Student: The target is a YbaB/EbfC family nucleoid-associated protein from Glycomyces: MDFRGTDPEAAIERVAAWRARVDKMAADTRAMSERLEELRCTLGDPNRVVELTVDSGGMLLDLRFSERIRRIPPEEASRIVMETLGEARRRVSEETARVIGETMGEDSRAGQAIADRIRDRLVPAGPEGRR

The starting binder is a nanobody, numbered sequentially: QVQLQQSGGGLVQAGGSLRLSCAASGRTSGIYAMGWFRQAPGKEREFVGGIRWFDGTTTYADSVRGRFTISRDDAKATVYLQMNSLKPEDTAVYYCATIRGLLGPPRPEDYSIWGQGTQVTVSS

Co-folded model of the target and the binder:
Amino acid sequence: MDFRGTDPEAAIERVAAWRARVDKMAADTRAMSERLEELRCTLGDPNRVVELTVDSGGMLLDLRFSERIRRIPPEEASRIVMETLGEARRRVSEETARVIGETMGEDSRAGQAIADRIRDRLVPAGPEGRR
Amino acid sequence: QVQLQQSGGGLVQAGGSLRLSCAASGRTSGIYAMGWFRQAPGKEREFVGGIRWFDGTTTYADSVRGRFTISRDDAKATVYLQMNSLKPEDTAVYYCATIRGLLGPPRPEDYSIWGQGTQVTVSS
């Protein structure tokens, strides 16, 4: 083991400090992942036509219709579903960022990179991000 | 924003009935469920029953099951608590509350918007 400088005890302390930082990041990442795996957003549209559930990746886990769907043209029903899904994904993106900040720290570069990547996937940019 | 306005309540003799109302106003698109809670003097607030906003599915605490009924008026965005066979033990301030847009598993702390409360007093 070759550390810079001639003081072995200072070198040992530098290695120990580095290991502590690595261990903390690993623990924070595990805490983040566990919370994100449990994250669900359930949301309905204003007129109670649909209700849907998405996970932290924006995957549609459940979709329910009310009897009101029977009086809605198919094109309008599709629009309502897509708008509700977009809003659910936006809420998940916001909550994901909050979870990452709470688990990895608000000034974590690794945490910020993860949050940005997730946001781009769920809400790529402004209104266009609601695909 | 959602606001909850309660009405009903009052004094009733044991064995009597009362109906409480909770009217939601503003944007209701994020409501997952509405719940009823009660708090007697010197006691912790306890869950009474709830109703899923989307499909009307109800749940009740054991202490009120069979005596209390929750219903919903779709047209008015209003939830009702019908309380029958009232007992002195039901004396409390009753609150309605809502869960807006469920994030994560449902928990008691998910109720985020509360009505003002109404007193129900059941005399023996």

How does it sit?

Tutor: Its CDR2 covers the target's Arg48 to Glu51 and Arg64 to Ser66, with binder Phe54 against both stretches. CDR3 makes backbone hydrogen bonds with target Arg40 and Thr42, while CDR1 touches Thr42 and Pro46. All structures and binding effects here come from computation, not measurement.

Student: Is S112G, in CDR3, likely to hurt the interaction?

Tutor: No, it is predicted to help, and becomes the incumbent. Neither residue steadily touches the target, but the pose shifts: binder Ser29 leaves target Pro46 to hydrogen-bond with Glu87, and binder Gly30 bonds to Arg91. Glycine's flexibility may permit this.

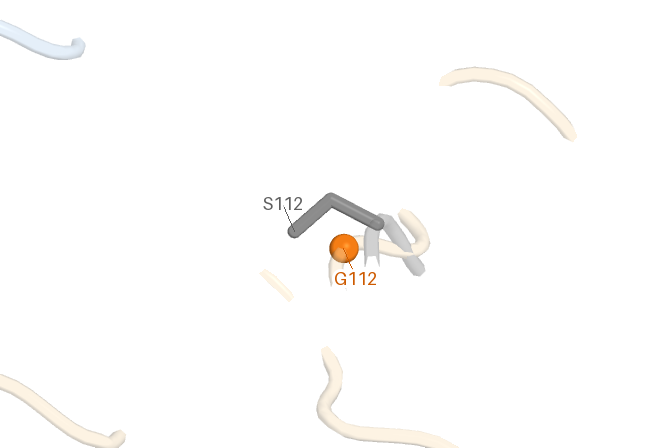
S112G, the old binder overlaid on the new pose, with the old side chain gray, the new orange, and no target residues (blue elsewhere) close enough to draw. In every panel, a dashed line is a polar contact in that particular model; the discussion ignores those that don't recur across predictions.

Student: T28Q in CDR1 with L102F in CDR3: good idea or bad?

Tutor: Good; predicted affinity rises, and both carry forward. Binder residue 28 still touches target Pro46. Phe102 keeps leucine's contacts with target Cys41 and Glu95 and adds Leu39, Arg91 and Val92, though this mutant cannot apportion credit.

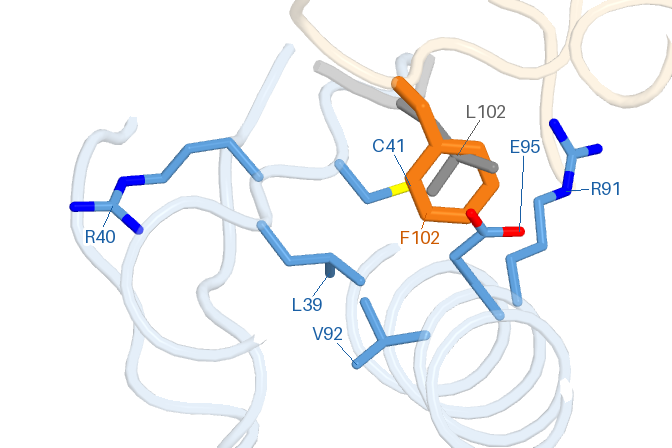
L102F among target Leu39, Cys41, Arg91, Val92 and Glu95.

Student: If Q28K and G30L were made, would binding suffer?

Tutor: Yes, severely, by prediction. Binder Gln28 touches target Pro46 and Gly30 bonds to Arg91, but the mutant cannot be placed reliably. Leucine may crowd CDR1, though lysine could also be responsible.

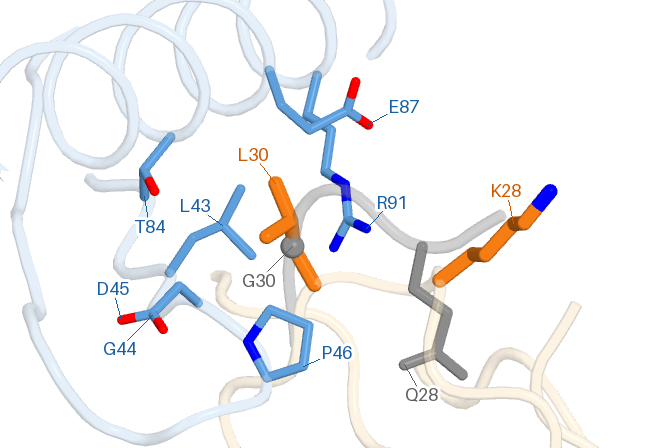
G30L and Q28K near target Pro46, Glu87 and Arg91.

Student: Is F102L alone likely to hurt?

Tutor: No, binding probably stays about the same, and the incumbent keeps Phe102. Leucine retains only target Cys41 and Glu95, so the ring's wider reach apparently adds little by itself.

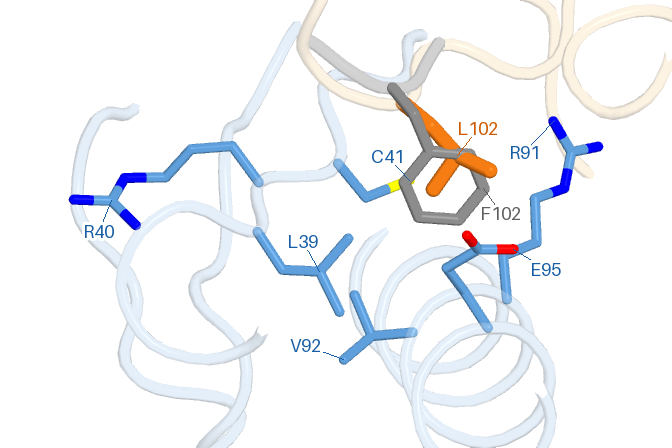
F102L beside target Leu39, Cys41, Val92 and Glu95.

Student: I31T with G101M: good or bad?

Tutor: Bad; predicted binding drops sharply. Binder residue 31 keeps its backbone bond to target Gly44. Met101 touches Cys41 and Arg91 but loses glycine's backbone bond to Thr42, and binder Phe102 leaves Leu39 and Cys41. A side chain here may push CDR3 off the strand.

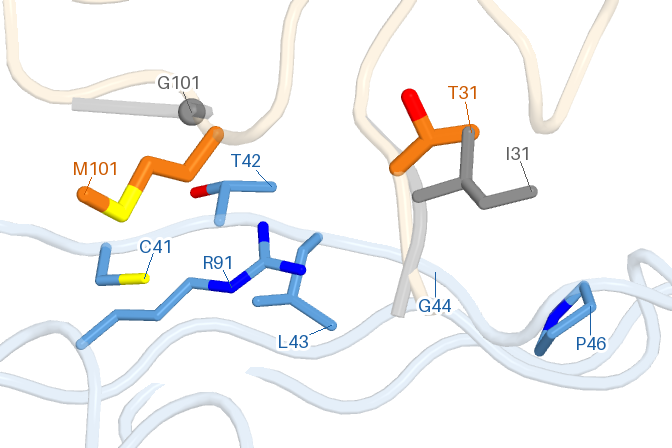
G101M and I31T near target Cys41, Thr42, Gly44 and Arg91.

Student: Would binding suffer with I31T and, in CDR2, R52I?

Tutor: Yes, it is expected to weaken. The bond to target Gly44 survives again, but binder Ile52 only grazes Glu51, where arginine forms a salt bridge. That loss is a plausible cause, although I31T is never tested alone.

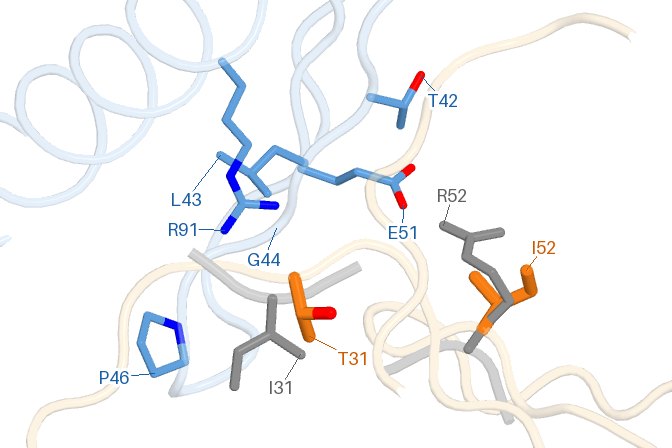
I31T and R52I near target Gly44 and Glu51.

Student: Are R100A and R107N, both in CDR3, likely to hurt?

Tutor: Yes, they likely do. Binder Ala100 loses arginine's backbone bond to target Arg91 and salt bridge to Glu94. Asn107 loses a bridge to Glu95 and merely brushes Arg98. This helix's glutamates may favor positive partners, despite the arginines nearby.

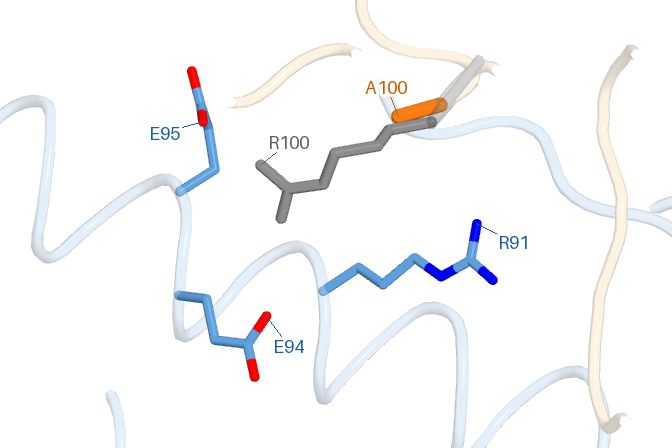
R100A near target Arg91, Glu94 and Glu95.

Student: R100I with L103Q: good or bad?

Tutor: Bad, with a large predicted drop. Binder Ile100 has no steady contact, whereas Gln103 preserves leucine's backbone bond and packing with target Arg40. CDR1 also loses contacts with Glu87 and Gly44. Either edit could be unsettling the loops.

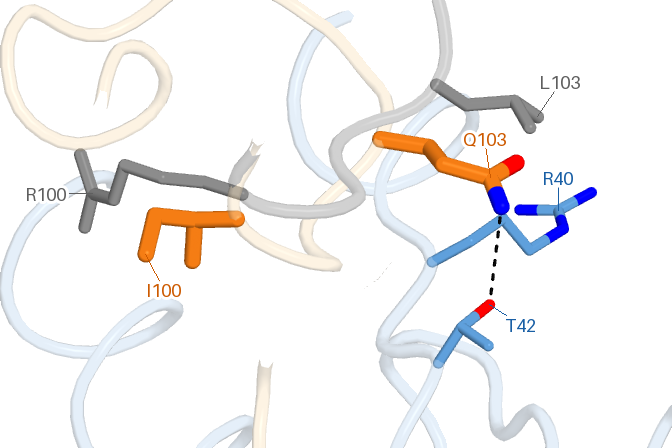
R100I and L103Q near target Arg40 and Thr42, the old binder overlaid on the new pose.

Student: If F102H were made, would binding suffer?

Tutor: Yes, in the prediction it does. Histidine abandons the patch around target Leu39, Cys41 and Val92 and takes over binder Gly101's backbone bond to Thr42, while Leu103 leaves Arg40. The loop seems to slip along the strand, perhaps because histidine is too polar for that patch.

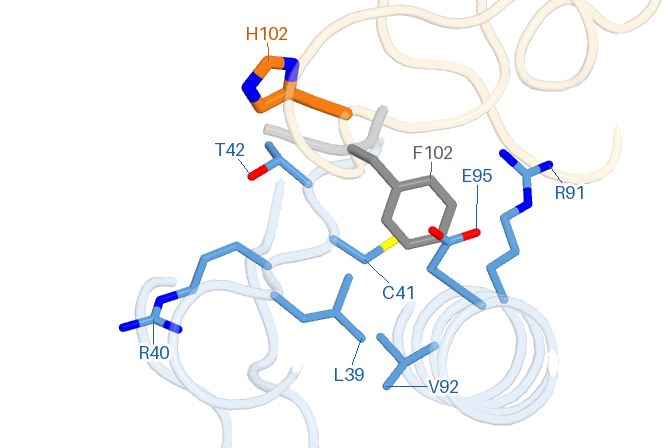
F102H near target Leu39, Cys41, Thr42 and Val92.

Student: Is F102E likely to hurt?

Tutor: Yes, it is expected to hurt badly. The same slip toward target Thr42 appears, and binder Arg100 loses its bridge to Glu94. A negative charge is probably costly to bury beside target Glu95.

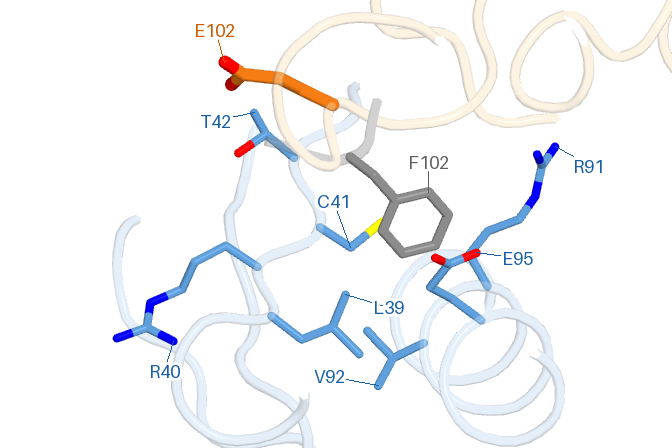
F102E near target Cys41, Thr42, Val92 and Glu95.

Student: R100K with L103V: good or bad?

Tutor: Good; predicted affinity rises, making this the incumbent. Binder Val103 keeps both interactions with target Arg40, and Arg107 gains a salt bridge to Glu102. Yet Lys100 gives up Arg91 and Glu94 and sits near like-charged Arg98, so the contacts explain the gain only partly, and neither edit is isolated.

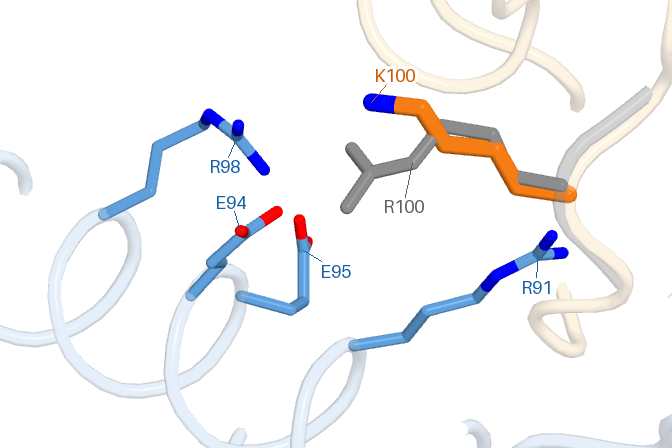
R100K near target Arg91, Glu94, Glu95 and Arg98.

Student: Would binding suffer with F54L and V103A?

Tutor: Yes, modelled binding suffers greatly. Binder Ala103 still holds target Arg40, but Leu54 loses the ring's contacts with Arg64 and Phe65, and framework Asp74 loses its bridge to Arg68. Leucine may underfill the site, though alanine could contribute.

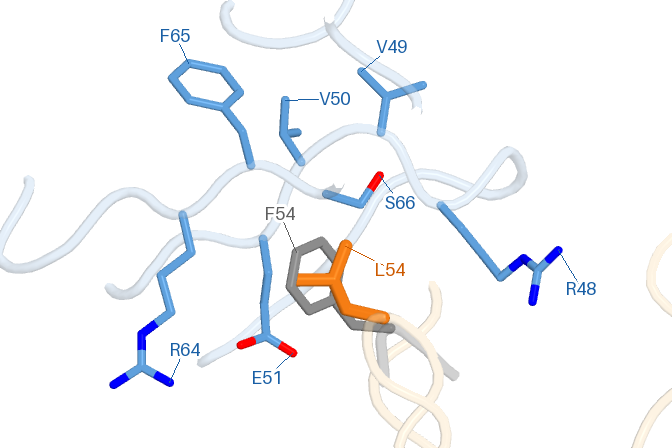
F54L against target Arg48, Val50, Glu51, Arg64 and Phe65.

Student: Are Q28Y and F54N likely to hurt?

Tutor: Yes, a severe loss is predicted, with no trustworthy placement. Binder Gln28 only skims target Pro46, whereas Phe54 lies across both strands, so I suspect the small, polar asparagine more.

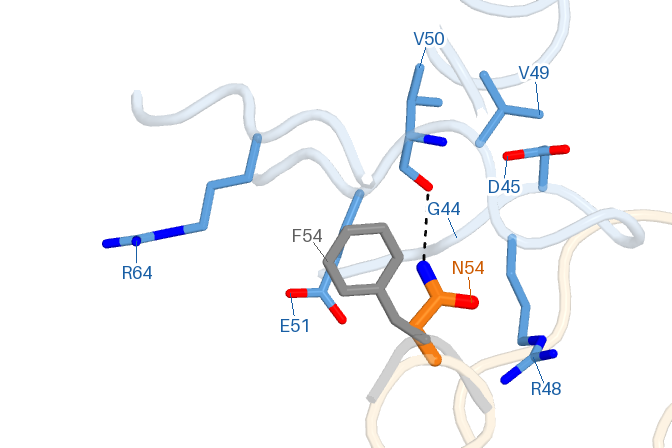
F54N near target Arg48, Val50, Glu51 and Arg64.

Student: F54K alone: good or bad?

Tutor: Bad; predicted binding falls steeply and the pose is uncertain. Lysine probably cannot replace a flat ring against target Val50 and Phe65, and it brings positive charge toward Arg48 and Arg64.

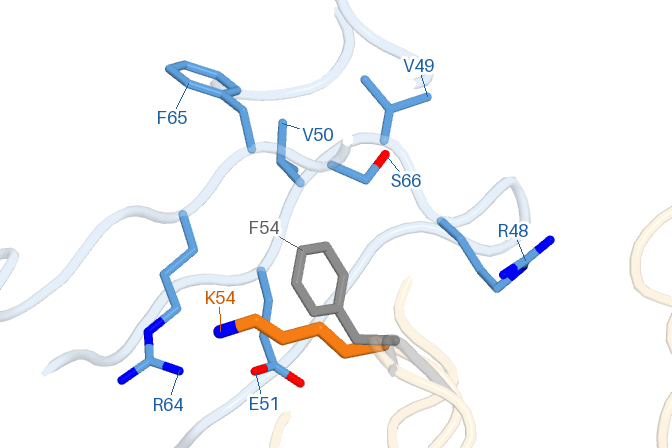
F54K overlaid on the earlier pose, near target Arg48, Val50, Arg64 and Phe65.

Student: If G30W and G101Y were made, would binding suffer?

Tutor: Yes, heavily, by prediction. Binder Trp30 keeps the bond to target Arg91 and adds contacts including Leu43, Thr84 and Glu87, but Ser29 loses Glu87. Tyr101, like methionine, trades the Thr42 backbone bond for Cys41 and Arg91. Added bulk seems a poor substitute for close backbone pairing.

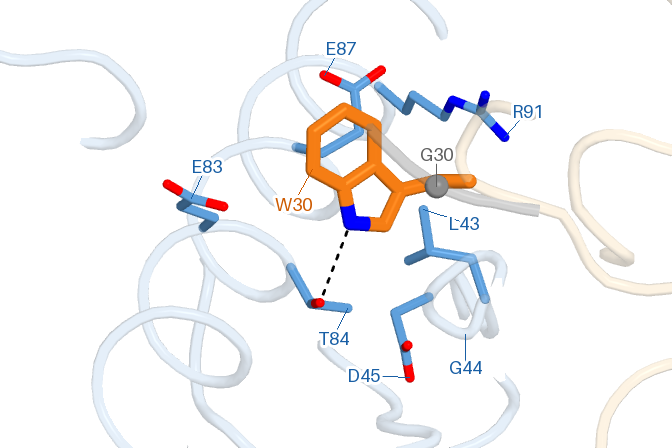
G30W among target Leu43, Asp45, Thr84, Glu87 and Arg91.

Student: Is F54D likely to hurt?

Tutor: Yes, the expected loss is large, and no dependable pose emerges. Aspartate might seem to suit target Arg48 and Arg64, but with lysine also failing, the site apparently needs nonpolar surface more than either charge.

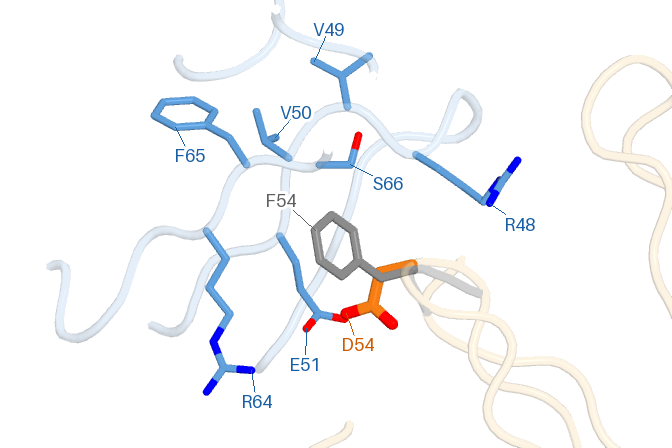
F54D overlaid on the earlier pose, near target Arg48, Glu51, Arg64 and Phe65.

Student: Y32Q with F102D: good or bad?

Tutor: Bad; predicted binding plunges, and the placement is unresolved. The binder gives up Tyr32's ring against target Thr42 and Phe102's against the Cys41 patch. Aspartate plausibly shares glutamate's problem, but Y32Q's part is unknown.

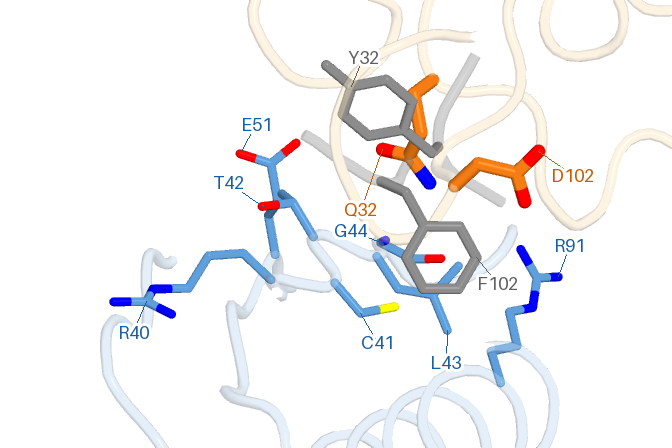
F102D and Y32Q near target Cys41, Thr42 and Arg91.

Student: Which design is best overall?

Tutor: The one carrying T28Q, R100K, L102F, L103V and S112G. It is predicted to bind far better than the start, with a confidently modelled interface: QVQLQQSGGGLVQAGGSLRLSCAASGRQSGIYAMGWFRQAPGKEREFVGGIRWFDGTTTYADSVRGRFTISRDDAKATVYLQMNSLKPEDTAVYYCATIKGFVGPPRPEDYGIWGQGTQVTVSS

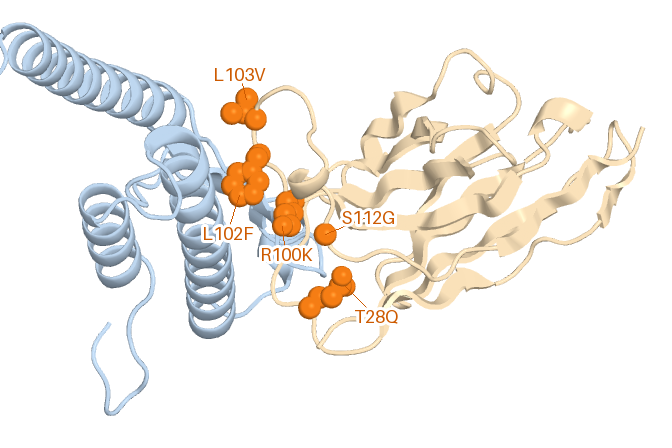
The final complex, target pale blue and binder pale orange, with side chains changed from the start as orange spheres.

Student: What does this target want from a binder?

Tutor: The predictions favor an aromatic ring at binder position 54, across target Val50, Arg64 and Phe65, and a hydrophobic residue at 102, phenylalanine or leucine, against Cys41. They favor backbone pairing of binder Ile31, Gly101 and Val103 with target Gly44, Thr42 and Arg40, and a glycine at 112, away from the interface.

On evidence from paired edits, they also favor keeping binder glycines 30 and 101, Tyr32, arginines 52 and 107 facing target glutamates, and a positive residue at 100. They disfavor polar or charged side chains at 54 and 102, and bulk that disturbs the backbone pairing, even when it adds contacts.